Antibody Fv variants against a Bacteroidota HMA domain-containing protein

The target was an HMA domain-containing protein from Bacteroidota, or possibly one domain of it: MRTTVHIQNLICDTCVKTIRNVLTGLDRISDVDVDFKKETVSFNFFTNHDFEHAKHVLEMMGYPILGPDEVLRDLPNT

Starting Fv, with VH and VL each numbered sequentially: VH: EVTLKESGPALVKPTQTLTLTCTFSGFSLTTSMMGVGWIRQPPGKALEWLANIFSDDKKYYNPSLKNRLTISKDTSKNQVVLTMTNMDPVDTATYYCARGFGGIIQVWGQGTMVTVSS VL: DIQMTQSPSSLSASVGDRVTITCLASEDIDIFLAWYQQKPGKAPKLLIYAALILESGVPSRFSGSGSGTDYTLTISSLQPEDFATYYCQQFPSDPRTFGGGTKVEIK

This is the structural model for those sequences.
């Protein structure tokens, strides 16, 4: 399965590398594409669990998927 | 080029209040995910996190030291200030300021040695 | 608080050796762990973040692995400039905590 999601805080070129490297390192996540201009990330995943894990990792790294606002407020500080 | 530099007294007497200033360049505290924090290291011992402050003025403190610490910022001066009350000889350490983003501590200052003795 | 137990506390190794350092978290920290290198008199330097990702400019002889509670830093072929103290750190739980450090010495 493949998804494209909008993410917050994609504000620098360094952010693009960080997101690409982190997601590429996750099990069953592949073909990661980060579009700085559109503020999106696209990737292949196998199951809903793999997607939810990628979502959680992005949130904890400070790049929450555009969605429930309260998830961002509940994240630990950096 | 991102840099942070700590400044403050090298010697403090017991019971006094320590004030440390972190002056940084190459970035501004303008995004909610960017924070500046303080970490200390007693001679020959492990690193200990003290506090962080973020661009939205959210502040986080090590719970074991919360009653003694205050962190603040002046974004127009690119400065973060830490105060630590009631200093004791066990607080002798090198104090570092550091910048984090997205849960990662990417850049550290050179550190400043603070000695607490009579 | 999440305690980080780092082992060994010190080791002696020769140039060219494979060095392995372990870090155990008292709770599951997923992949939210960083490794730092600190040379005497210097500030720590970020080596690895998210347990396995090399920071830009870090030599490929460094690698990280692990998940859950068990994490490992490996130096595949030790170089003279790698003699330093290495620390793991968990994030994002507060207080953020570091391992006790592993001093890598020349032998």
């Amino acid at each position: 399965m493949r998804t494209t999601v909008h993410i917050q805080n994609l504000i620098c070129d360094t952010c693009v590398k960080t997101i690409r490297n982190v997601l590429t390192g996750l099990d069953r996540i592949s073909d990661v594409d980060v579009d700085f201009k559109k503020e999106t990330v696209s990737f292949n995943f196998f199951t809903n669990h793999d997607f939810e894990h990628a979502k959680h990792v992005l949130e904890m790294m400070g790049y929450p998927i555009l969605g429930p606002d309260e998830v961002l407020r509940d994240l630990p500080n950096t | 080029e991102v840099t942070l530099k700590e400044s403050g007294p090298a010697l403090v007497k017991p019971t006094q209040t320590l004030t440390l200033t972190c002056t940084f360049s190459g970035f501004s505290l303008t995004t909610s995910m960017m924070g500046v924090g303080w970490i200390r290291q007693p001679p020959g011992k492990a690193l200990e996190w003290l506090a962080n402050i973020f661009s939205d003025d959210k502040k986080y403190y090590n719970p074991s030291l919360k009653n003694r610490l205050t962190i603040s910022k002046d974004t127009s001066k690119n400065q973060v200030v830490l105060t630590m009350t009631n200093m004791d000889p066990v607080d002798t350490a090198t104090y570092y300021c550091a910048r984090g983003f997205g849960g990662i501590i990417q850049v550290w200052g050179q550190g400043t040695m603070v000695t607490v003795s009579s | 608080d999440i305690q980080m137990t780092q082992s060994p506390s010190s080791l002696s190794a020769s140039v060219g050796d494979r060095v392995t350092i372990t870090c155990l978290a008292s709770e599951d920290i997923d992949i939210f762990l960083a490794w730092y290198q600190q040379k005497p008199g210097k500030a720590p330097k970020l080596l690895i973040y998210a347990a396995l990702i090399l920071e830009s400019g870090v030599p490929s002889r460094f690698s990280g692995s692990g998940s859950g509670t068990d994490y490992t830093l490996t130096i595949s072929s030790l170089q003279p400039e790698d003699f330093a103290t290495y620390y793991c750190q968990q994030f994002p739980s507060d207080p953020r905590t570091f391992g006790g450090g592993t001093k890598v010495e020349i032998k």

None of these binders was made or assayed; all structures and binding effects are predictions.

The first variant carried VL Pro92Leu/Ser93Asp/Arg96Thr in CDR-L3. Its parent, the starting Fv, could not be placed reliably on the target, so the old residues had no known partners. The binder bearing these changes was predicted to underperform the parent. Its placement was also uncertain, and no single change could be blamed.

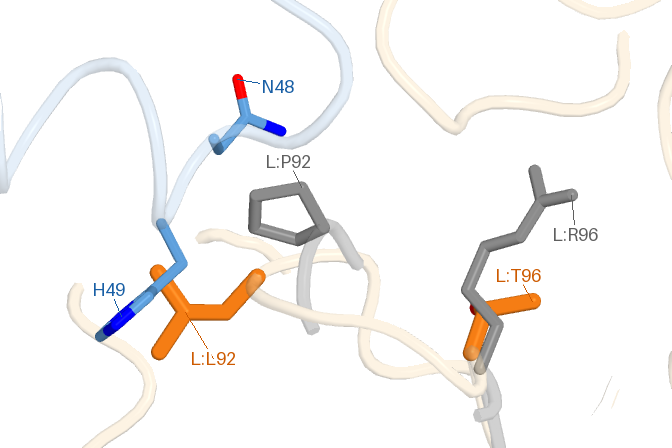
VL Pro92Leu and Arg96Thr with target Asn48 and His49, the parent laid onto the variant's pose, with old side chains gray, new ones orange and target residues blue. Each close-up shows one of several predicted models, with close polar atoms joined by dashes; the discussion ignores those that don't recur across predictions.

VH Phe101Ser replaced an aromatic CDR-H3 residue, whose contacts were unknown, with a small polar one. After this change, the binder showed a predicted loss in affinity. No dependable binding mode emerged, though the ring may have offered useful hydrophobic surface.

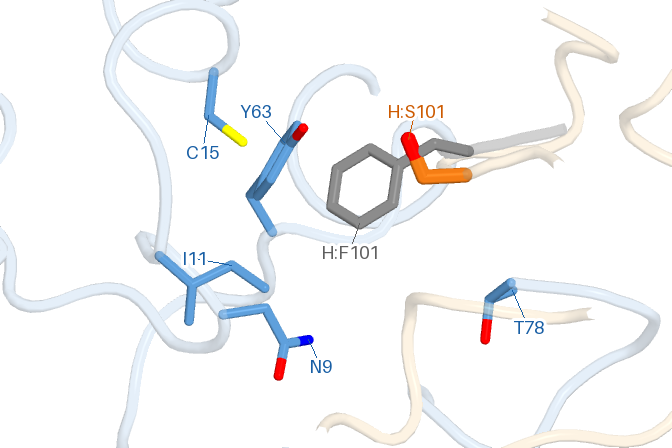
VH Phe101Ser with target Asn9, Ile11, Cys15, Tyr63 and Thr78.

VL Asp30Tyr put a ring in place of a CDR-L1 carboxylate with no assigned partner. Introducing it gave looser predicted binding. The complex remained too uncertain to show why.

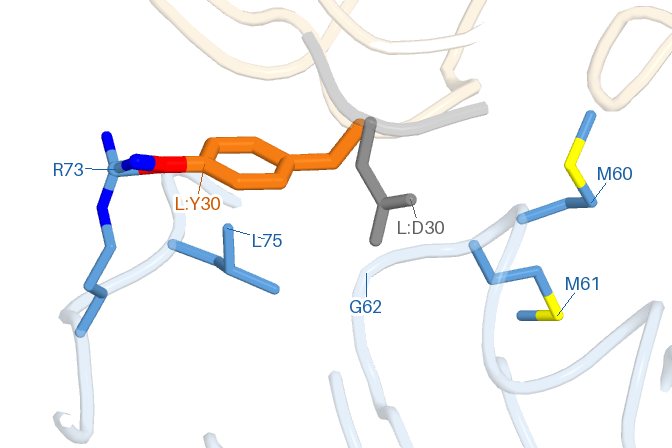
VL Asp30Tyr with target Met60, Met61, Gly62, Arg73 and Leu75, the parent laid onto the variant's pose.

VL Phe32Gly removed a whole CDR-L1 side chain, again one without defined contacts. The binder bearing it was computed to underperform the parent. Lost packing surface or a floppier loop could have been responsible, but there was no reliable structure to check.

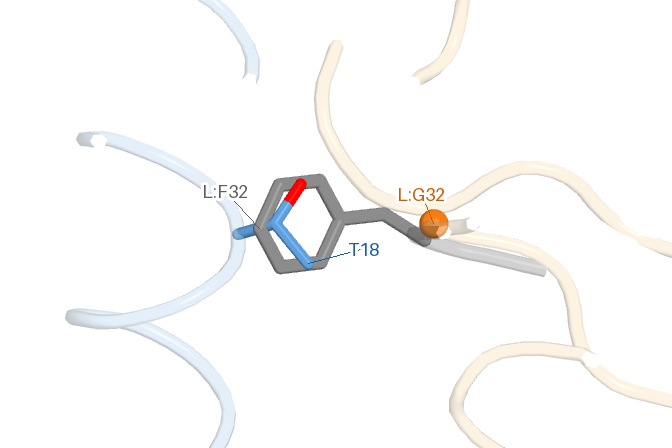
VL Phe32Gly with target Thr18, the parent laid onto the variant's pose.

VH Asn52Glu put a negative charge at a CDR-H2 position whose partners were unknown. After the change, predicted affinity fell below the parent's. The variant did not settle on a site, leaving the loss unexplained.

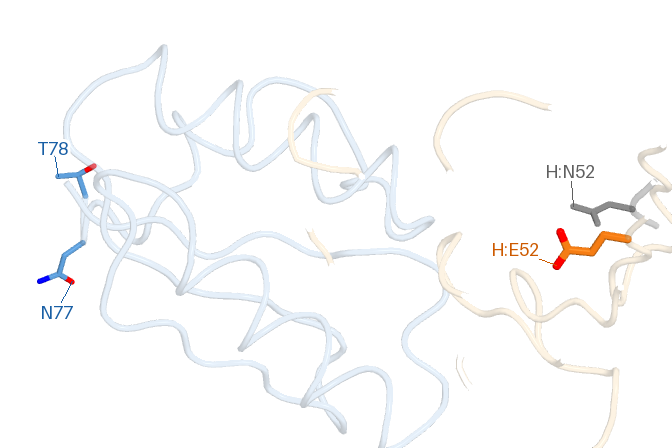
VH Asn52Glu with target Asn77 and Thr78.

VH Phe54Tyr in CDR-H2 was combined with VL Asp94Tyr/Arg96Trp, which traded opposite charges in CDR-L3 for aromatic rings. None of the old residues had assignable contacts. Predicted binding held about steady, and the parent was kept. With the placement still unresolved, neutral changes could not be told from ones that cancelled.

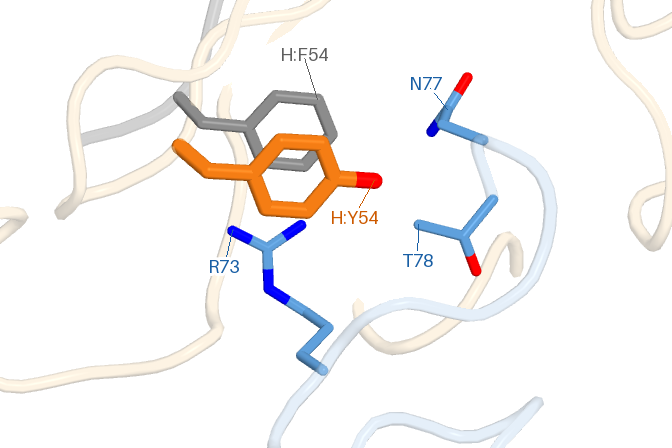
VH Phe54Tyr with target Arg73, Asn77 and Thr78.

VH Gly102Arg added a long, positive side chain to CDR-H3, where the glycine's surroundings were undefined. This binder underperformed the parent in the prediction. It offered no trustworthy contacts to account for that.

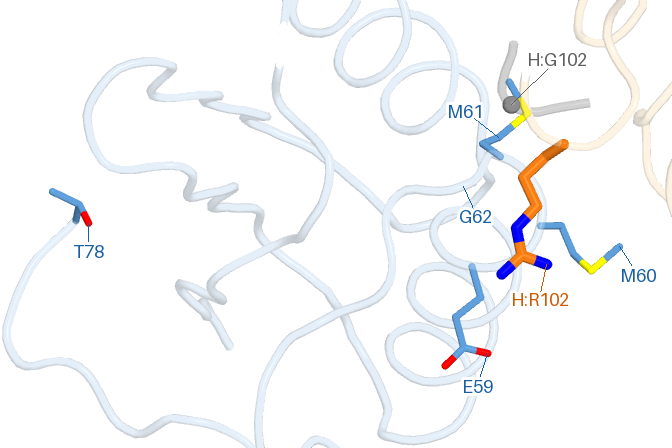
VH Gly102Arg with target Glu59, Met60, Met61, Gly62 and Thr78.

VL Ile53Asn exchanged a hydrophobic CDR-L2 residue with no established partner for an amide of similar size. After this change, the binder showed a large predicted gain in affinity and became the parent. The Fv now took a defined position, with VL Asn53 against Asn21 and Val22 on a target helix. A compact polar group probably suited this partly polar patch better than isoleucine did.

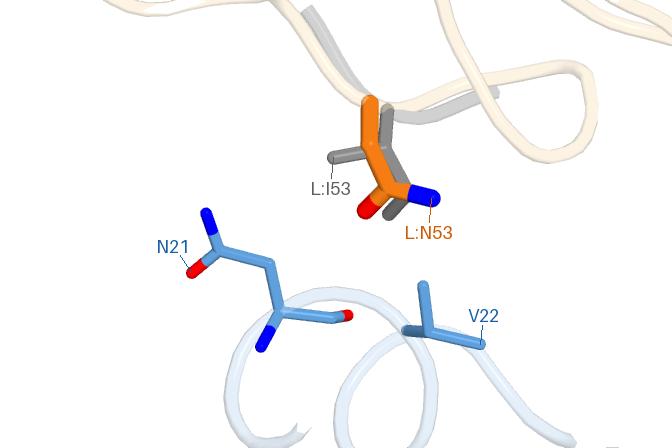
VL Ile53Asn with target Asn21 and Val22.

VL Pro92Arg altered a CDR-L3 proline that only grazed target Met60. Introducing it made predicted binding far looser, and the Fv lost its defined position. So light a contact did not explain the drop; in this parent, the proline may have helped hold the loop's shape.

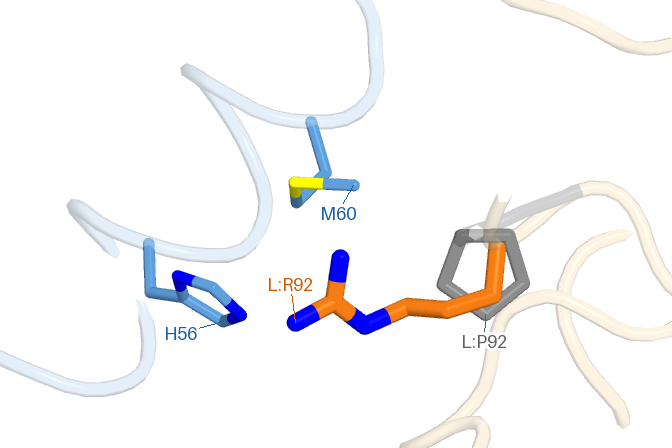
VL Pro92Arg with target His56 and Met60.

The next variant joined VH Phe54Trp with VL Pro92Arg/Asp94Tyr. VL Pro92 brushed target Met60, while the other two residues made no consistent contact. The binder bearing this set was predicted to outperform the parent and replaced it. VH Trp54 lay against target Thr78, and VL Tyr94 met target Asn77 and Thr78, hydrogen bonding to the latter's backbone. VL Arg92 lightly touched target Met60 and Pro76. Elsewhere, VH Gly103 gained a backbone-to-backbone hydrogen bond with target Met60, while VL Phe32 and Ala50 lost their packing against target Met61 and Val22, respectively. Since the arginine had been harmful alone, the benefit probably involved one or both of its companions at the target's C-terminal tail, but their shares could not be separated.

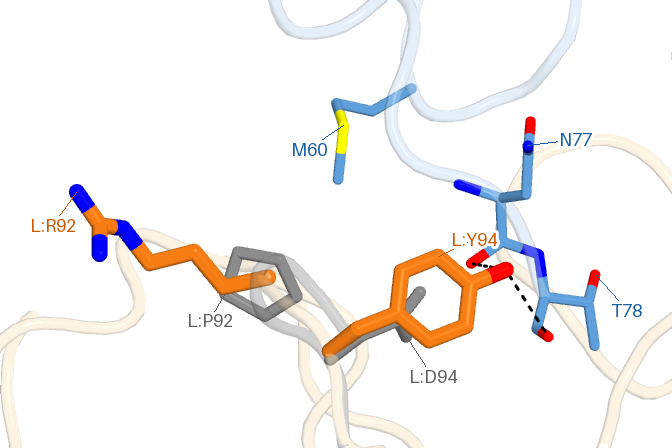
VL Asp94Tyr and Pro92Arg with target Met60, Asn77 and Thr78, the parent laid onto the variant's pose.

VL Tyr94Ser shrank the residue that rested on target Asn77 and Thr78 and bonded to the Thr78 backbone. Afterwards, predicted affinity was about level with that of the parent, which was retained. The serine kept only the packing with Thr78, but VH Trp54 gained contact with target Leu75 and Pro76 and a hydrogen bond to the Pro76 backbone. The tyrosine therefore seemed dispensable, perhaps because the tryptophan compensated.

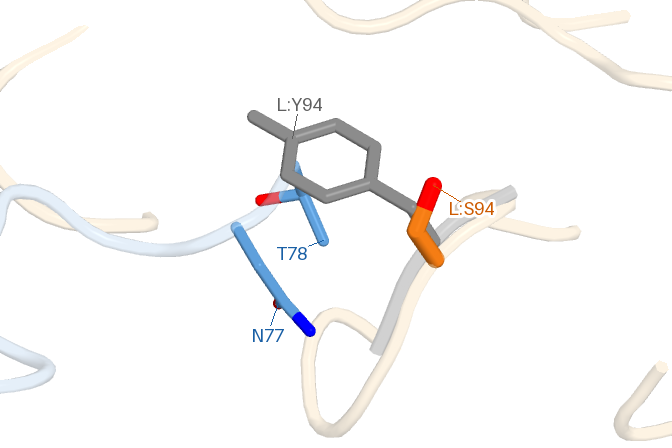
VL Tyr94Ser with target Asn77 and Thr78.

VL Arg96Tyr replaced a CDR-L3 arginine that hydrogen bonded to the backbone of target Asn77 and leaned on Thr78. With it, modelled binding was much looser. The Fv could no longer be placed with confidence. A flexible, positive hydrogen-bond donor suits the exposed carbonyls near a chain's C-terminus, and a rigid ring probably could not substitute.

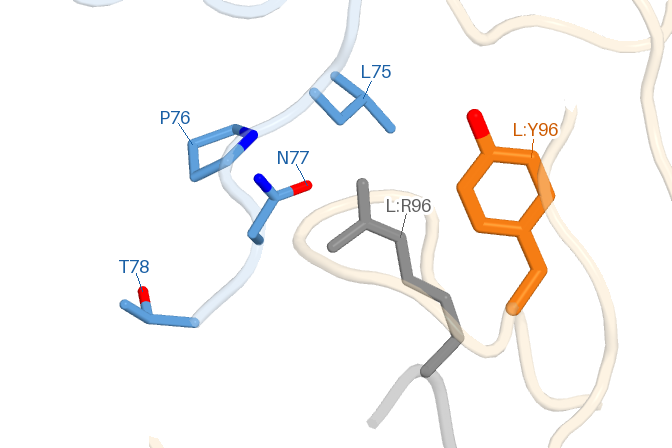
VL Arg96Tyr with target Leu75, Pro76, Asn77 and Thr78.

VL Phe91Ile changed the CDR-L3 residue that sat against target Met61. The binder bearing it was predicted to underperform the parent by a wide margin and had no dependable binding mode. Methionine packs well against aromatic faces, so a smaller, branched side chain was likely a poor fit despite being hydrophobic.

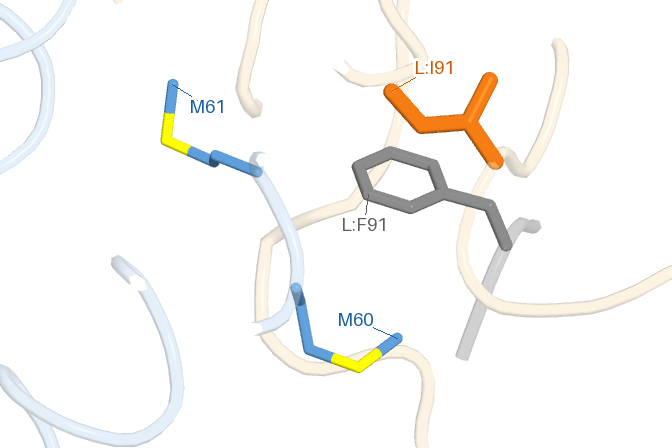
VL Phe91Ile with target Met60 and Met61.

VH Ser32Val/Trp54Tyr came together with VL Arg96Trp. In the parent, VH Ser32 in CDR-H1 skimmed target Gln8 and Asn9, VH Trp54 met Thr78, and VL Arg96 engaged Asn77 and Thr78. After these changes, the binder showed a large predicted loss in affinity, and its position became uncertain. Given the Arg96Tyr result, removing the arginine was a plausible cause, though it was not isolated here. Tryptophan at that position had earlier been part of a neutral set, but in a parent with no defined interface to lose.

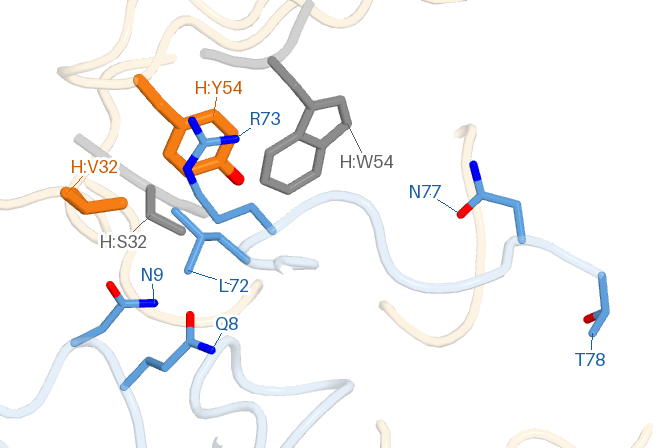
VH Ser32Val and Trp54Tyr with target Gln8, Asn9, Leu72, Arg73, Asn77 and Thr78.

VL Leu52Arg put a charge in CDR-L2, where the leucine lay against target Gly25. Introducing it gave tighter predicted binding, and the variant became the parent. The arginine made only glancing contact with Gly25. VH Ser32 gained a hydrogen bond to target Gln8, while VL Tyr49 lost one to target Asn21. The local contacts did not explain the gain, although a polar residue at this edge may have let the Fv seat differently.

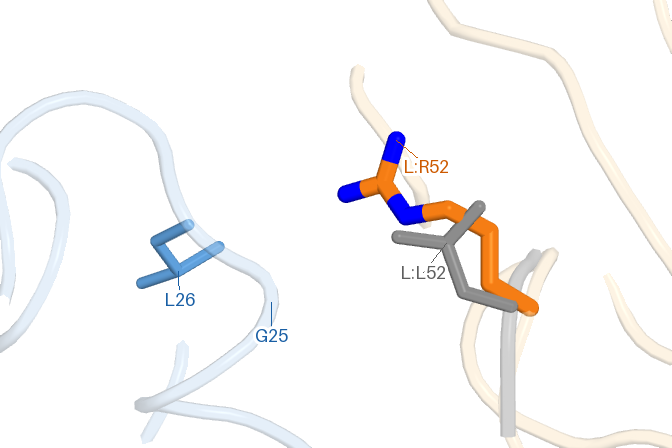
VL Leu52Arg with target Gly25 and Leu26.

VL Asn53Phe placed a ring where the asparagine met target Asn21 and Val22. The binder bearing it fell short of the parent in predicted affinity. The phenylalanine touched the same residues and VL Arg52 settled onto target Gly25, but VL Tyr49 lost its packing against Val22. Both isoleucine and phenylalanine had thus done worse than asparagine, suggesting a preference for a compact polar side chain.

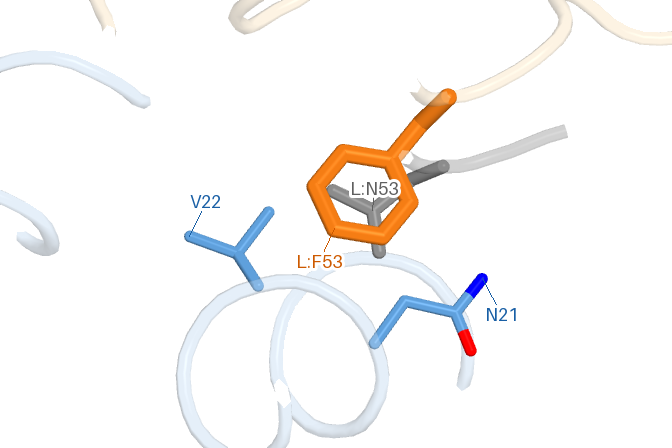
VL Asn53Phe with target Asn21 and Val22.

VH Lys58Ser/Ile104His was paired with VL Tyr94Arg. VH Lys58 in CDR-H2 just reached target Asp74, VH Ile104 in CDR-H3 pressed on Met61, and VL Tyr94 lay along Asn77 and Thr78. With these changes, predicted binding loosened. VH Ser58 grazed target Arg73, VH His104 still met Met61, VL Arg94 kept only Asn77, and VL Tyr49 regained its hydrogen bond to Asn21. The cause could have been the lost positive charge near Asp74, a more polar neighbour for Met61, or reduced contact with Thr78.

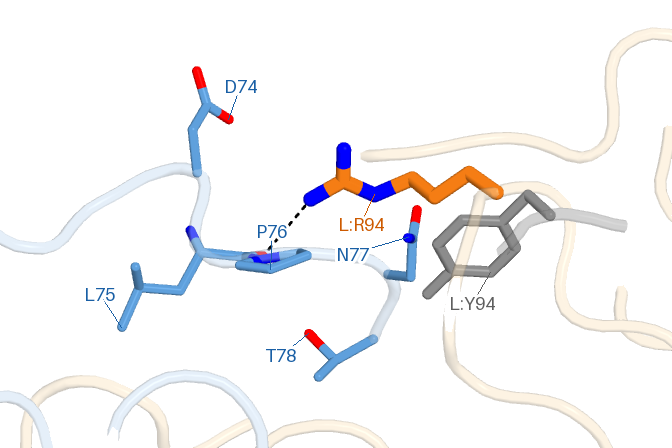
VL Tyr94Arg with target Asp74, Leu75, Pro76, Asn77 and Thr78.

The best design overall carried VH Phe54Trp and VL Leu52Arg/Ile53Asn/Pro92Arg/Asp94Tyr. It was predicted to bind far better than the starting Fv, with moderate confidence in the modelled interface.

Its sequence was: VH: EVTLKESGPALVKPTQTLTLTCTFSGFSLTTSMMGVGWIRQPPGKALEWLANIWSDDKKYYNPSLKNRLTISKDTSKNQVVLTMTNMDPVDTATYYCARGFGGIIQVWGQGTMVTVSS VL: DIQMTQSPSSLSASVGDRVTITCLASEDIDIFLAWYQQKPGKAPKLLIYAARNLESGVPSRFSGSGSGTDYTLTISSLQPEDFATYYCQQFRSYPRTFGGGTKVEIK

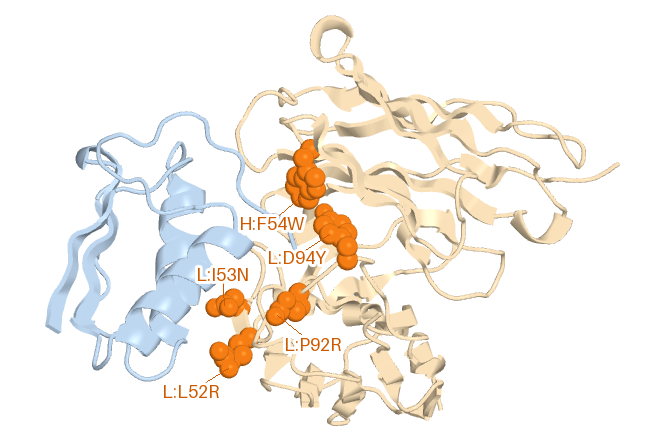
The whole final complex, with the target pale blue, the binder pale orange and side chains that differ from the start as orange spheres.

Taken together, the predictions favored aromatic and aliphatic side chains over the target helix that ends in Met60 and Met61. VL Phe91, VL Tyr49 and VH Ile104 surrounded target Met61, VL Ile31 and Phe32 covered Val57, and the backbone of VH Gly103 bonded to that of Met60. VL Asp30 hydrogen bonded to target His53, VH Phe101 lay against Asn9, Gly62 and Tyr63, and VH Ser32 bonded to Gln8 and Asn9. In CDR-L2 they favored polar residues, most clearly VL Asn53 beside target Asn21 and Val22, and also VL Arg52. At the target's tail they favored VL Arg96 as a donor to the backbone, which it met at Thr78 in the final model. VH Trp54 packed alongside, and VL position 94 accepted tyrosine or serine.

The predictions argued against hydrophobic residues at VL 53, an aromatic replacement for VL Arg96, and arginine at VL 92 without its accompanying changes. They also disfavored removing the ring of VL Phe91 and, on evidence from the poorly placed starting Fv, removing those of VL Phe32 and VH Phe101 or introducing VL Tyr30, VH Glu52 or VH Arg102.